The target is an XRE family transcriptional regulator from Alphaproteobacteria.

Target sequence: MSRPRLTLVVNNQIPCAQDAPRAGQKSWSNRFEPYALKVSAPDLWSAYFRQRFASPREVALFCDVSFQTALNWWGAVTSPASHIALLMLLTDPGAAAFFQSEVGRAA

Starting binder sequence: SNDEDWRKALLMLLPILAGLLADADKGDTPRNRRARRLIRRAQRLADRMLAEQDYSEANQRELQSLAFQIVKVLR

Structure prediction before any mutation:
């Protein structure tokens, strides 16, 4: 399995780009790029879904995606599209806190 | 507490909406035009909720409804 690690794609900027020594700390949280969350965090999304839902089938039903898609998210094979992030932030009261703490740690 | 949870969610939501809007701007299709309208409505509502600190249930429900419509359009 050869996947390039999308570790610190510096596409983390609103304030900006480069202030970030890999630390991306505050700038990342000030400029929360939907694609950066999606691309950089398959493990994060897997952890989120596993603590929020009992099974990939529940994820598939809630998000209206195929079972295989939910299974791929559950196993950290892929990250969901940005509109799934929108859905979770607006329907799960704990989602913002979950992602905010993990983004801050990764940043 | 519930208001703070909403504030945090909306602050994370704004860049997500901006990214979705940028994607919908890549082509002028009926699907993209509908997506842009819904996303812009969500942005305006989220901005107003933050600016006025108005996290009423009516605003919450409208924003959630827009989220489901956006998901359906982009599915």
């Amino acid at each position: 399995m050869s996947r390039p690690r999308l570790t610190l794609v510096v596409n983390n900027q609103i304030p900006c780009a480069q202030d970030a020594p890999r630390a991306g700390q505050k700038s990342w949280s000030n400029r929360f790029e939907p694609y950066a969350l999606k691309v950089s965090a398959p493990d994060l999304w897997s952890a989120y879904f596993r603590q929020r839902f009992a099974s990939p089938r529940e994820v598939a039903l809630f998000c209206d995606v195929s079972f295989q898609t939910a299974l791929n998210w559950w196993g950290a094979v892929t990250s969901p599209a940005s509109h799934i992030a929108l859905l979770m932030l607006l329907t799960d009261p704990g989602a913002a806190a979950f992602f905010q703490s993990e983004v801050g740690r990764a940043a | 507490s519930n208001d703070e949870d909403w504030r945090k969610a909306l602050l994370m939501l704004l860049p997500i909406l901006a990214g979705l809007l940028a994607d919908a701007d890549k082509g002028d299709t009926p699907r993209n035009r509908r997506a842009r309208r819904l996303i812009r409505r969500a942005q305006r509502l989220a901005d107003r909720m933050l600016a006025e600190q108005d996290y009423s249930e009516a605003n919450q429900r409208e924003l959630q409804s827009l989220a489901f419509q956006i998901v359906k359009v982009l599915r």

Every structure and binding outcome here is predicted by computation, not measured.

## Round 1: K8->A/I16->R

Q: Is K8->A/I16->R a pair of binder changes I'd regret ordering?

A: Probably; predicted binding is worse than for the starting design, which remains the running best. In the binder's first helix, I16 rests against target S82 and A85, while K8 only grazes target A96 and Q100. The variant has no reliable placement on the target. A long, charged arginine may suit the isoleucine's site poorly, but the two effects cannot be separated.

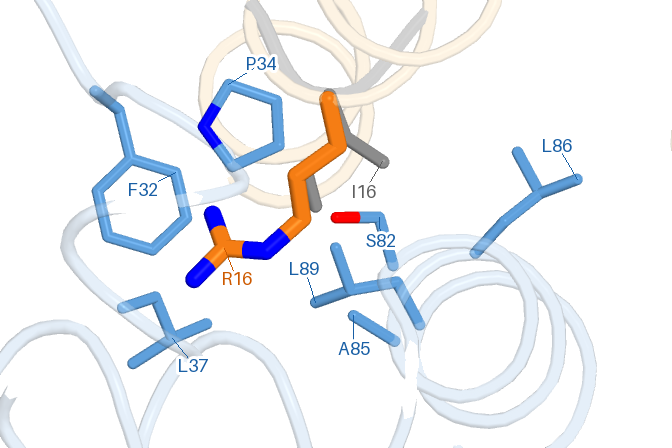
I16->R laid onto the earlier pose, with the old side chain gray, the new one orange, and target residues including S82 and A85 blue. The close-ups each come from a single predicted structure, whose polar contacts are dashed; the text follows the consensus of the predictions, so the two can differ.

## Round 2: L10->Y

Q: If L10->Y goes into the binder, is the complex more or less stable?

A: Less stable, by prediction. Binder L10, in the first helix, makes only light contact with target L90, and with tyrosine there, no dependable complex emerges. The larger ring may be hard to accommodate, though so slight a contact explains little.

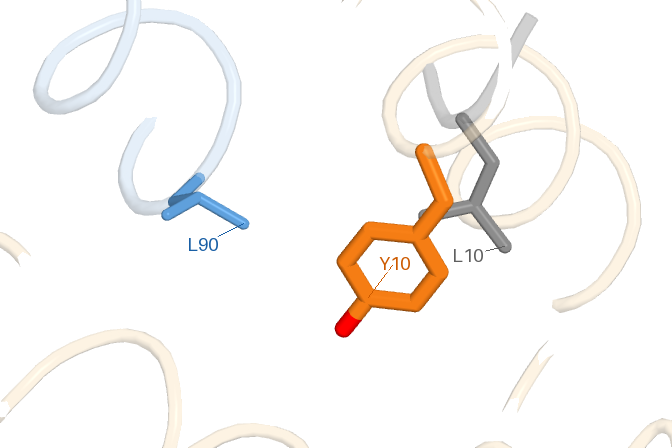
L10->Y beside target L90.

## Round 3: I16->M

Q: Is I16->M a gain-of-affinity substitution?

A: No, it reduces predicted affinity. Methionine keeps binder position 16 hydrophobic, yet the pose that sets isoleucine against target S82 and A85 gives way to an uncertain one. This suggests that shape matters here, with compact, branched isoleucine fitting better than a longer, flexible chain.

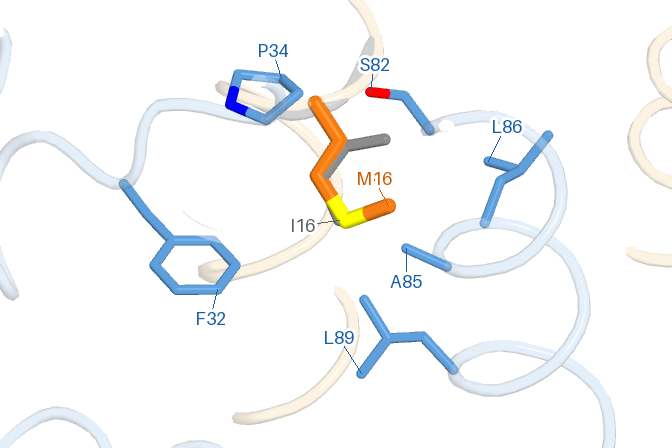
I16->M overlaid on the earlier pose, near target S82, A85, L86 and L89.

## Round 4: L17->A/L63->E

Q: Would I regret ordering L17->A/L63->E?

A: Probably; modelled binding gets worse. Binder L17, in the first helix, leans on target L86, and binder L63, in the third, leans on target L90. The variant cannot be placed with confidence. Alanine removes hydrophobic surface and glutamate brings charge toward a leucine, so either could be responsible.

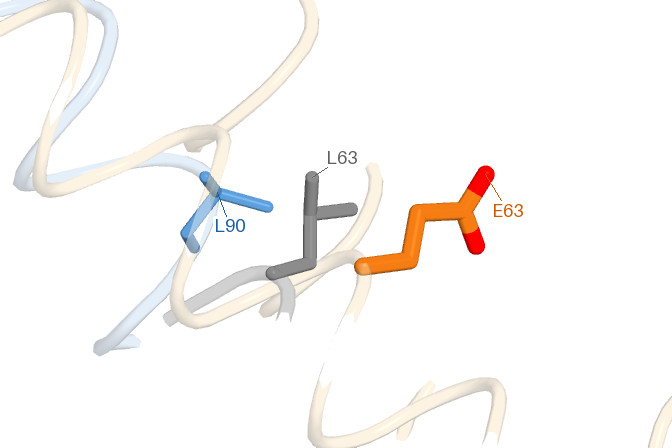
L63->E overlaid on the earlier pose, beside target L90.

## Round 5: I16->K/R75->K

Q: With I16->K/R75->K in the binder, is the complex more or less stable?

A: It is predicted to be less stable. In the running best, binder I16 meets target S82 and A85, and the binder's last residue, R75, forms a salt bridge with target D64. The variant's contacts are uncertain. Lysine keeps the charge at 75 but introduces one at 16, making 16 the likelier, though unproven, cause.

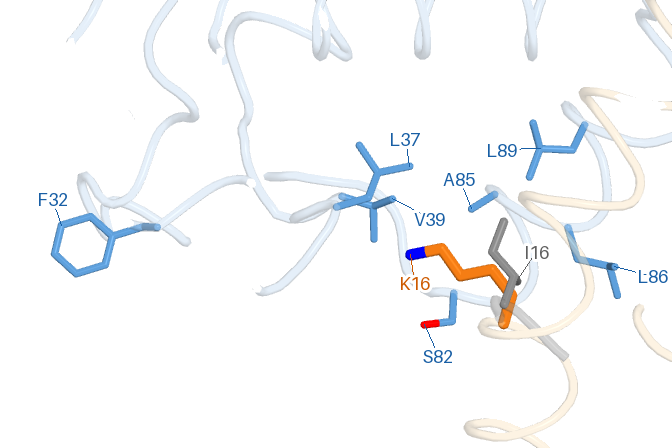
I16->K among target residues including S82, A85 and L86.

## Round 6: A9->G/L20->F

Q: Does A9->G/L20->F bring a gain in affinity?

A: No, computed affinity falls. In the binder's first helix, A9 brushes target L89 and A96, and L20 sits against target S82 and H83. The variant finds no convincing pose. Glycine may loosen the helix, or phenylalanine may crowd its neighbours.

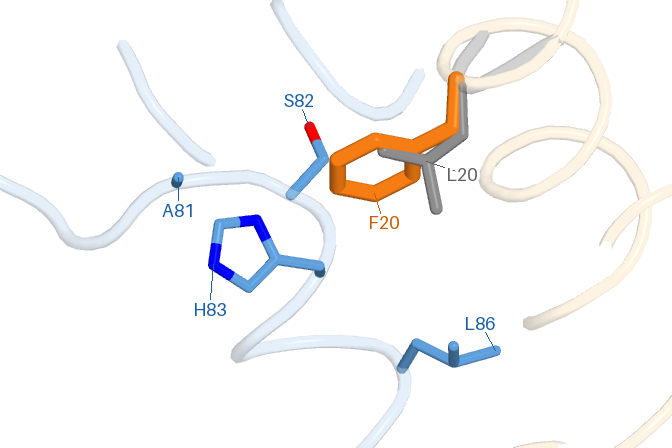
L20->F overlaid on the earlier pose, near target A81, S82, H83 and L86.

## Round 7: P15->Y

Q: Is P15->Y something I'd regret ordering, binding-wise?

A: Probably; binding is expected to weaken. Binder P15, in the first helix, only skims target F32, and the tyrosine variant has no trustworthy placement. Replacing proline often helps a helix, so the result is not an obvious one, and the contacts do not explain it.

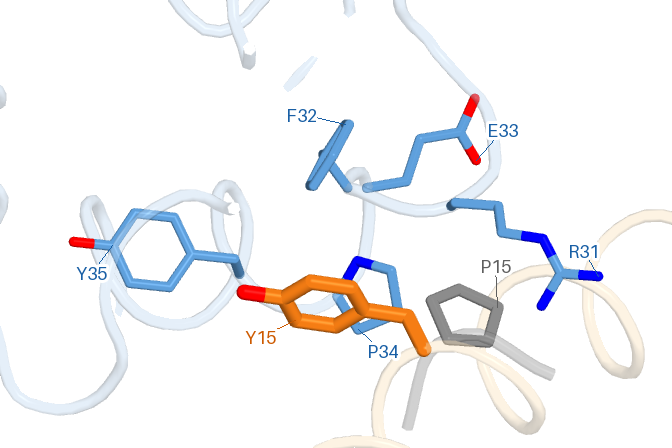
P15->Y near target R31, F32, E33, P34 and Y35.

## Round 8: D5->L

Q: Does D5->L make the complex more or less stable?

A: It is about equally stable in the model, so the starting design remains the running best. The pose shifts, but leucine, like aspartate, only grazes target P93 from early in the binder's first helix. Trading charge for hydrophobicity seems to offer little without closer contact.

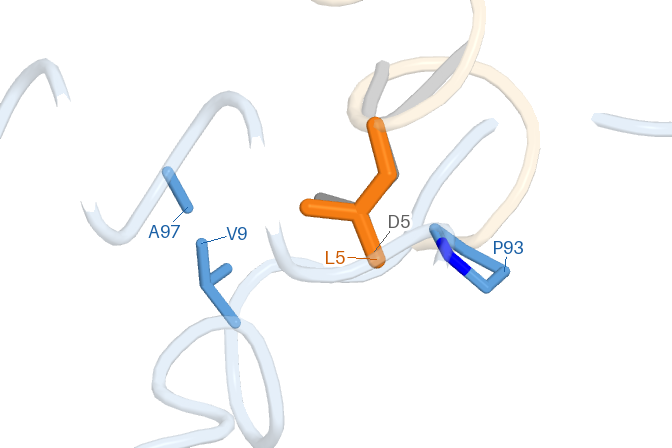
D5->L near target V9, P93 and A97, with the old binder laid onto the new pose.

## Round 9: D23->W

Q: Is D23->W a gain-of-affinity substitution?

A: No, predicted affinity drops. Binder D23, in the first helix, has no consistent contact with the target, and tryptophan leaves the binding arrangement uncertain. No lost contact of the aspartate accounts for this, a reminder that positions outside the interface can still matter.

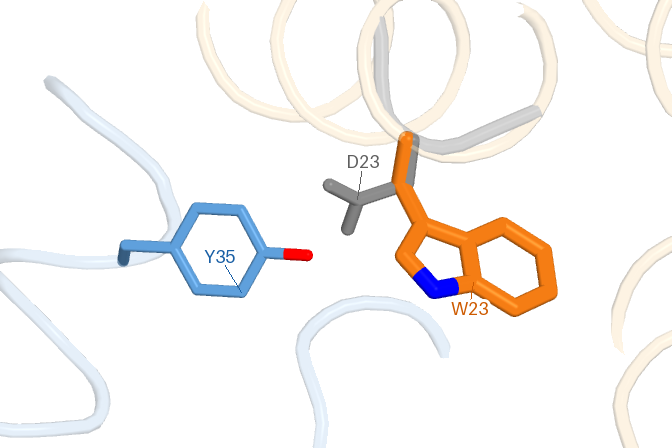
D23->W overlaid on the earlier pose, near target Y35.

## Round 10: D5->Q/K8->A

Q: Would I regret ordering D5->Q/K8->A?

A: No, predicted binding improves, and this becomes the running best. In the binder's first helix, Q5 settles against target P93, which aspartate hardly reaches, while A8 brushes target A96 and Q100 much as lysine does. Binder V71 also gains contact with target L87. Glutamine's extra reach and lack of charge may help, as may alanine's preference for helices, but neither change is tested alone.

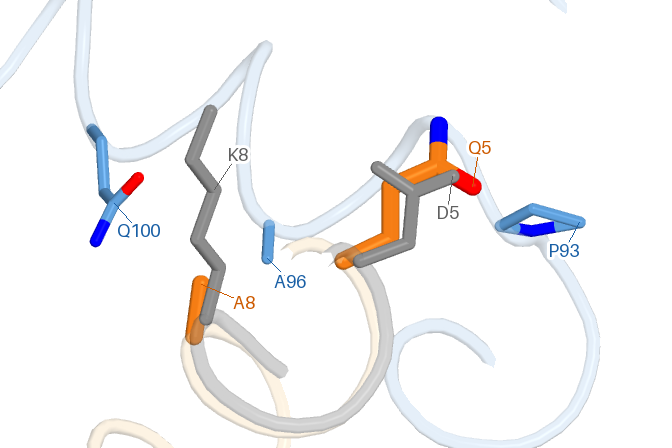
D5->Q/K8->A with target P93, A96 and Q100.

## Round 11: R75->N

Q: If R75->N goes into the binder, is the complex more or less stable?

A: Far more stable, by prediction, and the change joins the running best. At the binder's tail, arginine's salt bridge to target D64 gives way to hydrogen bonds from asparagine to target H83 and the backbone of target C63 and D64. Binder L13 picks up target L89 and binder A67 picks up target L87, while binder L20 loses target S82. The short amide plausibly anchors the tail more snugly than a long, flexible arginine.

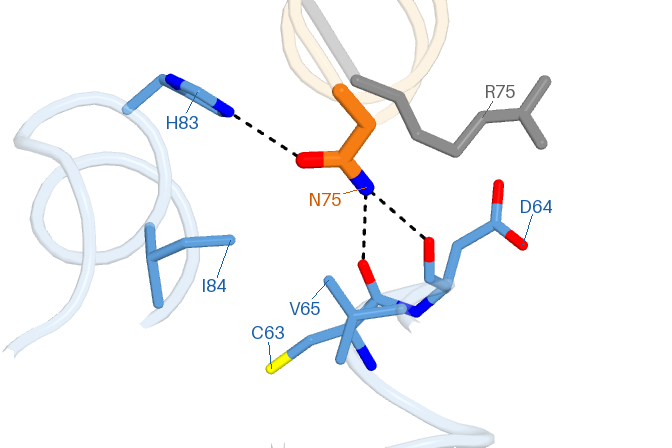
R75->N near target C63, D64 and H83, with the old binder laid onto the new pose.

## Round 12: L13->Y/P15->F

Q: Does L13->Y/P15->F bring a gain in affinity?

A: No, computed affinity falls sharply. In the binder's first helix, L13 lies against target L86, L89 and L90; tyrosine gives up the first of these and adds a hydrogen bond to the backbone of target L89. Binder F15 reaches target W28, whereas proline has no steady partner.

The pose shifts, however. Binder I16 gains target L86, but binder Q5, M12 and I70 lose target P93, Q100 and L86, respectively. One or both rings may be making new contacts at the expense of the wider fit.

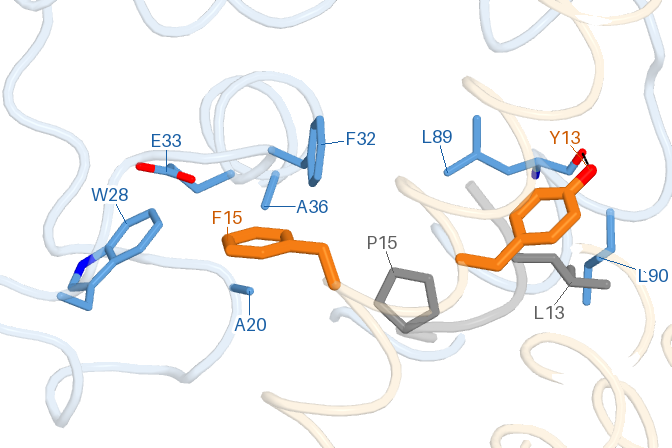
L13->Y/P15->F with target residues including W28, F32, L89 and L90.

## Round 13: L63->Y/V71->L

Q: Is L63->Y/V71->L something I'd regret ordering?

A: Probably; modelled binding is far worse. In the binder's third helix, L63 meets target L90, and V71 meets target H83 and L87. Both replacements are larger, and no reliable pose results. Crowding at either site is a reasonable guess.

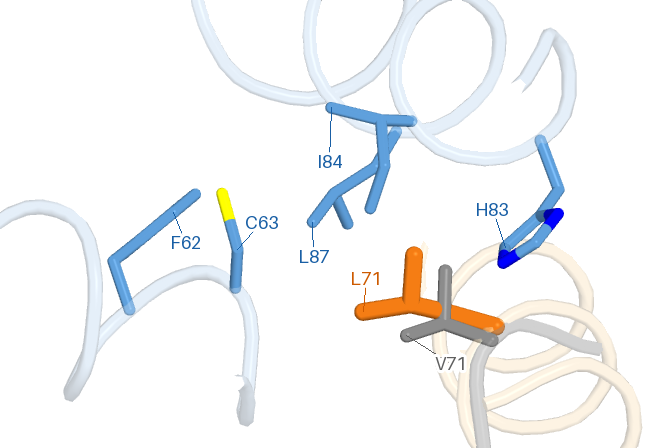
V71->L overlaid on the earlier pose, near target H83, I84 and L87.

## Round 14: A8->N

Q: Does A8->N make the complex more or less stable?

A: Predicted stability is about the same, and the running best keeps alanine. Binder A8, in the first helix, skims target A96; asparagine skims both that residue and target Q100. The position seems too peripheral for this swap to matter.

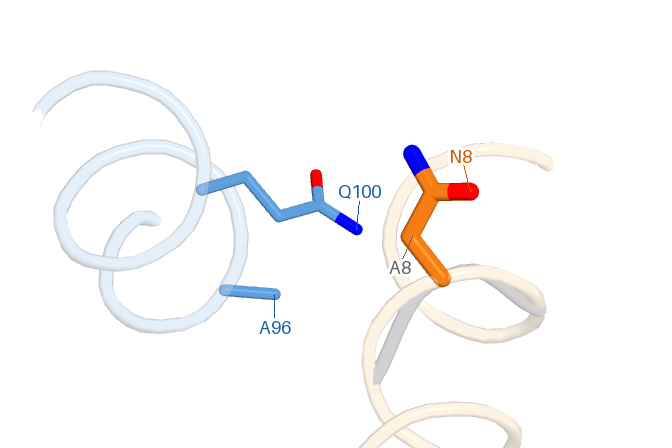
A8->N beside target A96 and Q100.

## Round 15: L13->K

Q: Is L13->K a gain-of-affinity substitution?

A: No, it greatly reduces predicted affinity. The binder adopts a different pose, in which position 13 leaves target L86, L89 and L90 to touch target L61 and form a salt bridge with target D64. The leucine patch likely cannot accommodate a buried charge, and the new salt bridge appears to be poor compensation.

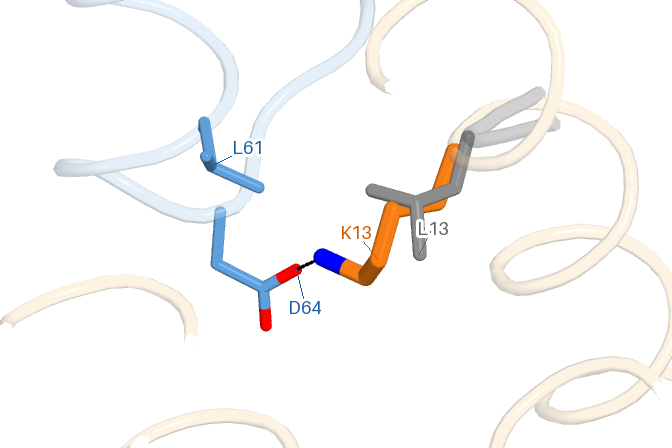
L13->K near target L61 and D64, with the old binder laid onto the new pose.

## Round 16: L63->I/F68->R

Q: Would I regret ordering L63->I/F68->R?

A: Not really; predicted binding is about unchanged, and the running best stays as it is. In the binder's third helix, I63 retains leucine's contact with target L90. Binder F68 lies against target F62, L87 and T91, whereas arginine keeps target L87 and hydrogen-bonds to the backbone of target F62. Binder A67 loses target L86 and L90. The new bond may offset the lost packing.

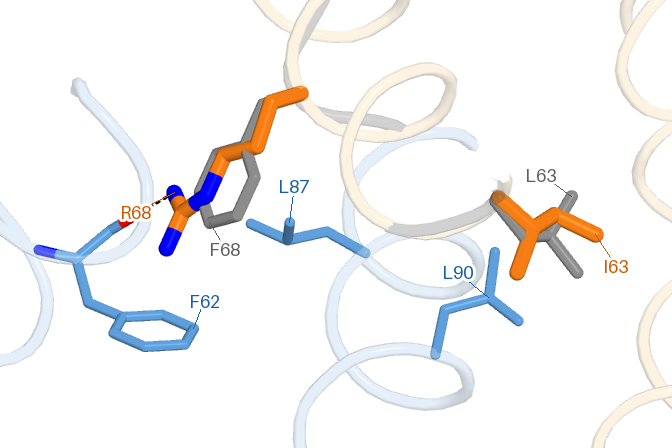
L63->I/F68->R near target F62, L87 and L90, with the old binder laid onto the new pose.

## Round 17: L13->A/L63->I

Q: With L13->A/L63->I in the binder, is the complex more or less stable?

A: More stable in the model, and both changes enter the running best. Binder A13 keeps target L90 but lets go of target L86 and L89, and binder I63 still meets target L90. Binder Q64 shifts its packing from target L90 to T91, binder V71 gains target I84, and binder A67 loses target L86. A smaller residue at 13 may let the helices settle differently, although neither change can take sole credit.

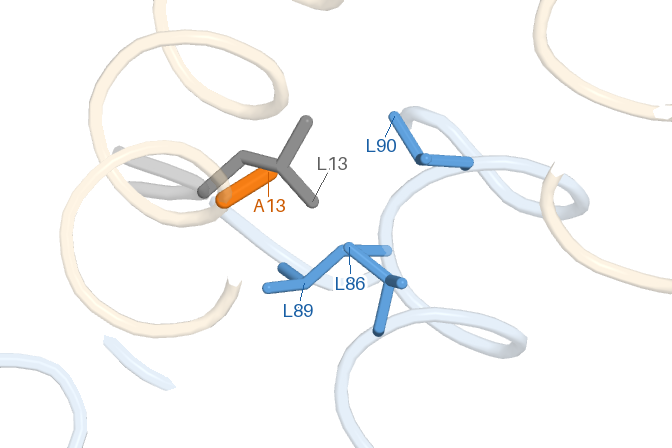
L13->A with target L86, L89 and L90.

## What the target wants

The best design overall carries D5->Q/K8->A/L13->A/L63->I/R75->N. It has a confidently modelled interface and is predicted to bind far better than the starting design.

Final binder sequence: SNDEQWRAALLMALPILAGLLADADKGDTPRNRRARRLIRRAQRLADRMLAEQDYSEANQREIQSLAFQIVKVLN

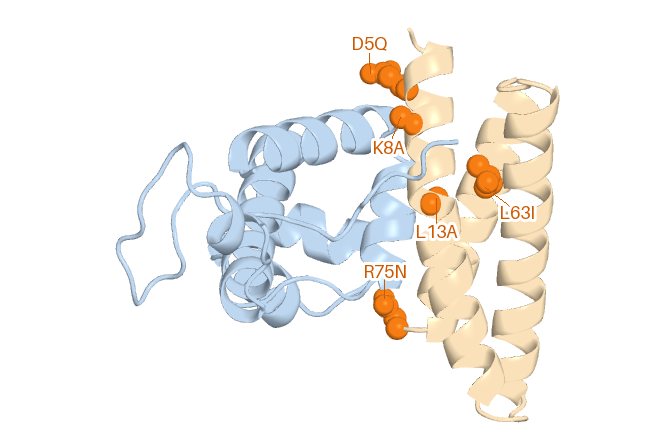
The final complex, with the target pale blue, the binder pale orange, and side chains that differ from the start as orange spheres.

The predictions favor two binder helices presenting a mostly hydrophobic face to the target's helical stretch from S82 to T91. Binder W6, M12, A13, I16, L17 and L20 supply one side, and I63, A67, F68, I70, V71 and L74 the other. Amides complete the interface: binder Q5 rests on target P93, binder Q64 hydrogen-bonds to the backbone of target L90, and binder N75 bonds to target C63, D64 and H83. That asparagine gives the clearest predicted gain from a single change.

Elsewhere in the binder, the predictions favor isoleucine at 16 and alanine at 13 paired with isoleucine at 63. They accept alanine or asparagine at 8, and tolerate arginine at 68 alongside I63. They argue against lysine at 13, long flexible chains at 16, tyrosine at 10 or 15, and tryptophan at 23. Less certainly, since these come only in pairs, they also discourage extra bulk at 13, 20, 63 and 71, alanine at 17, glycine at 9 and glutamate at 63.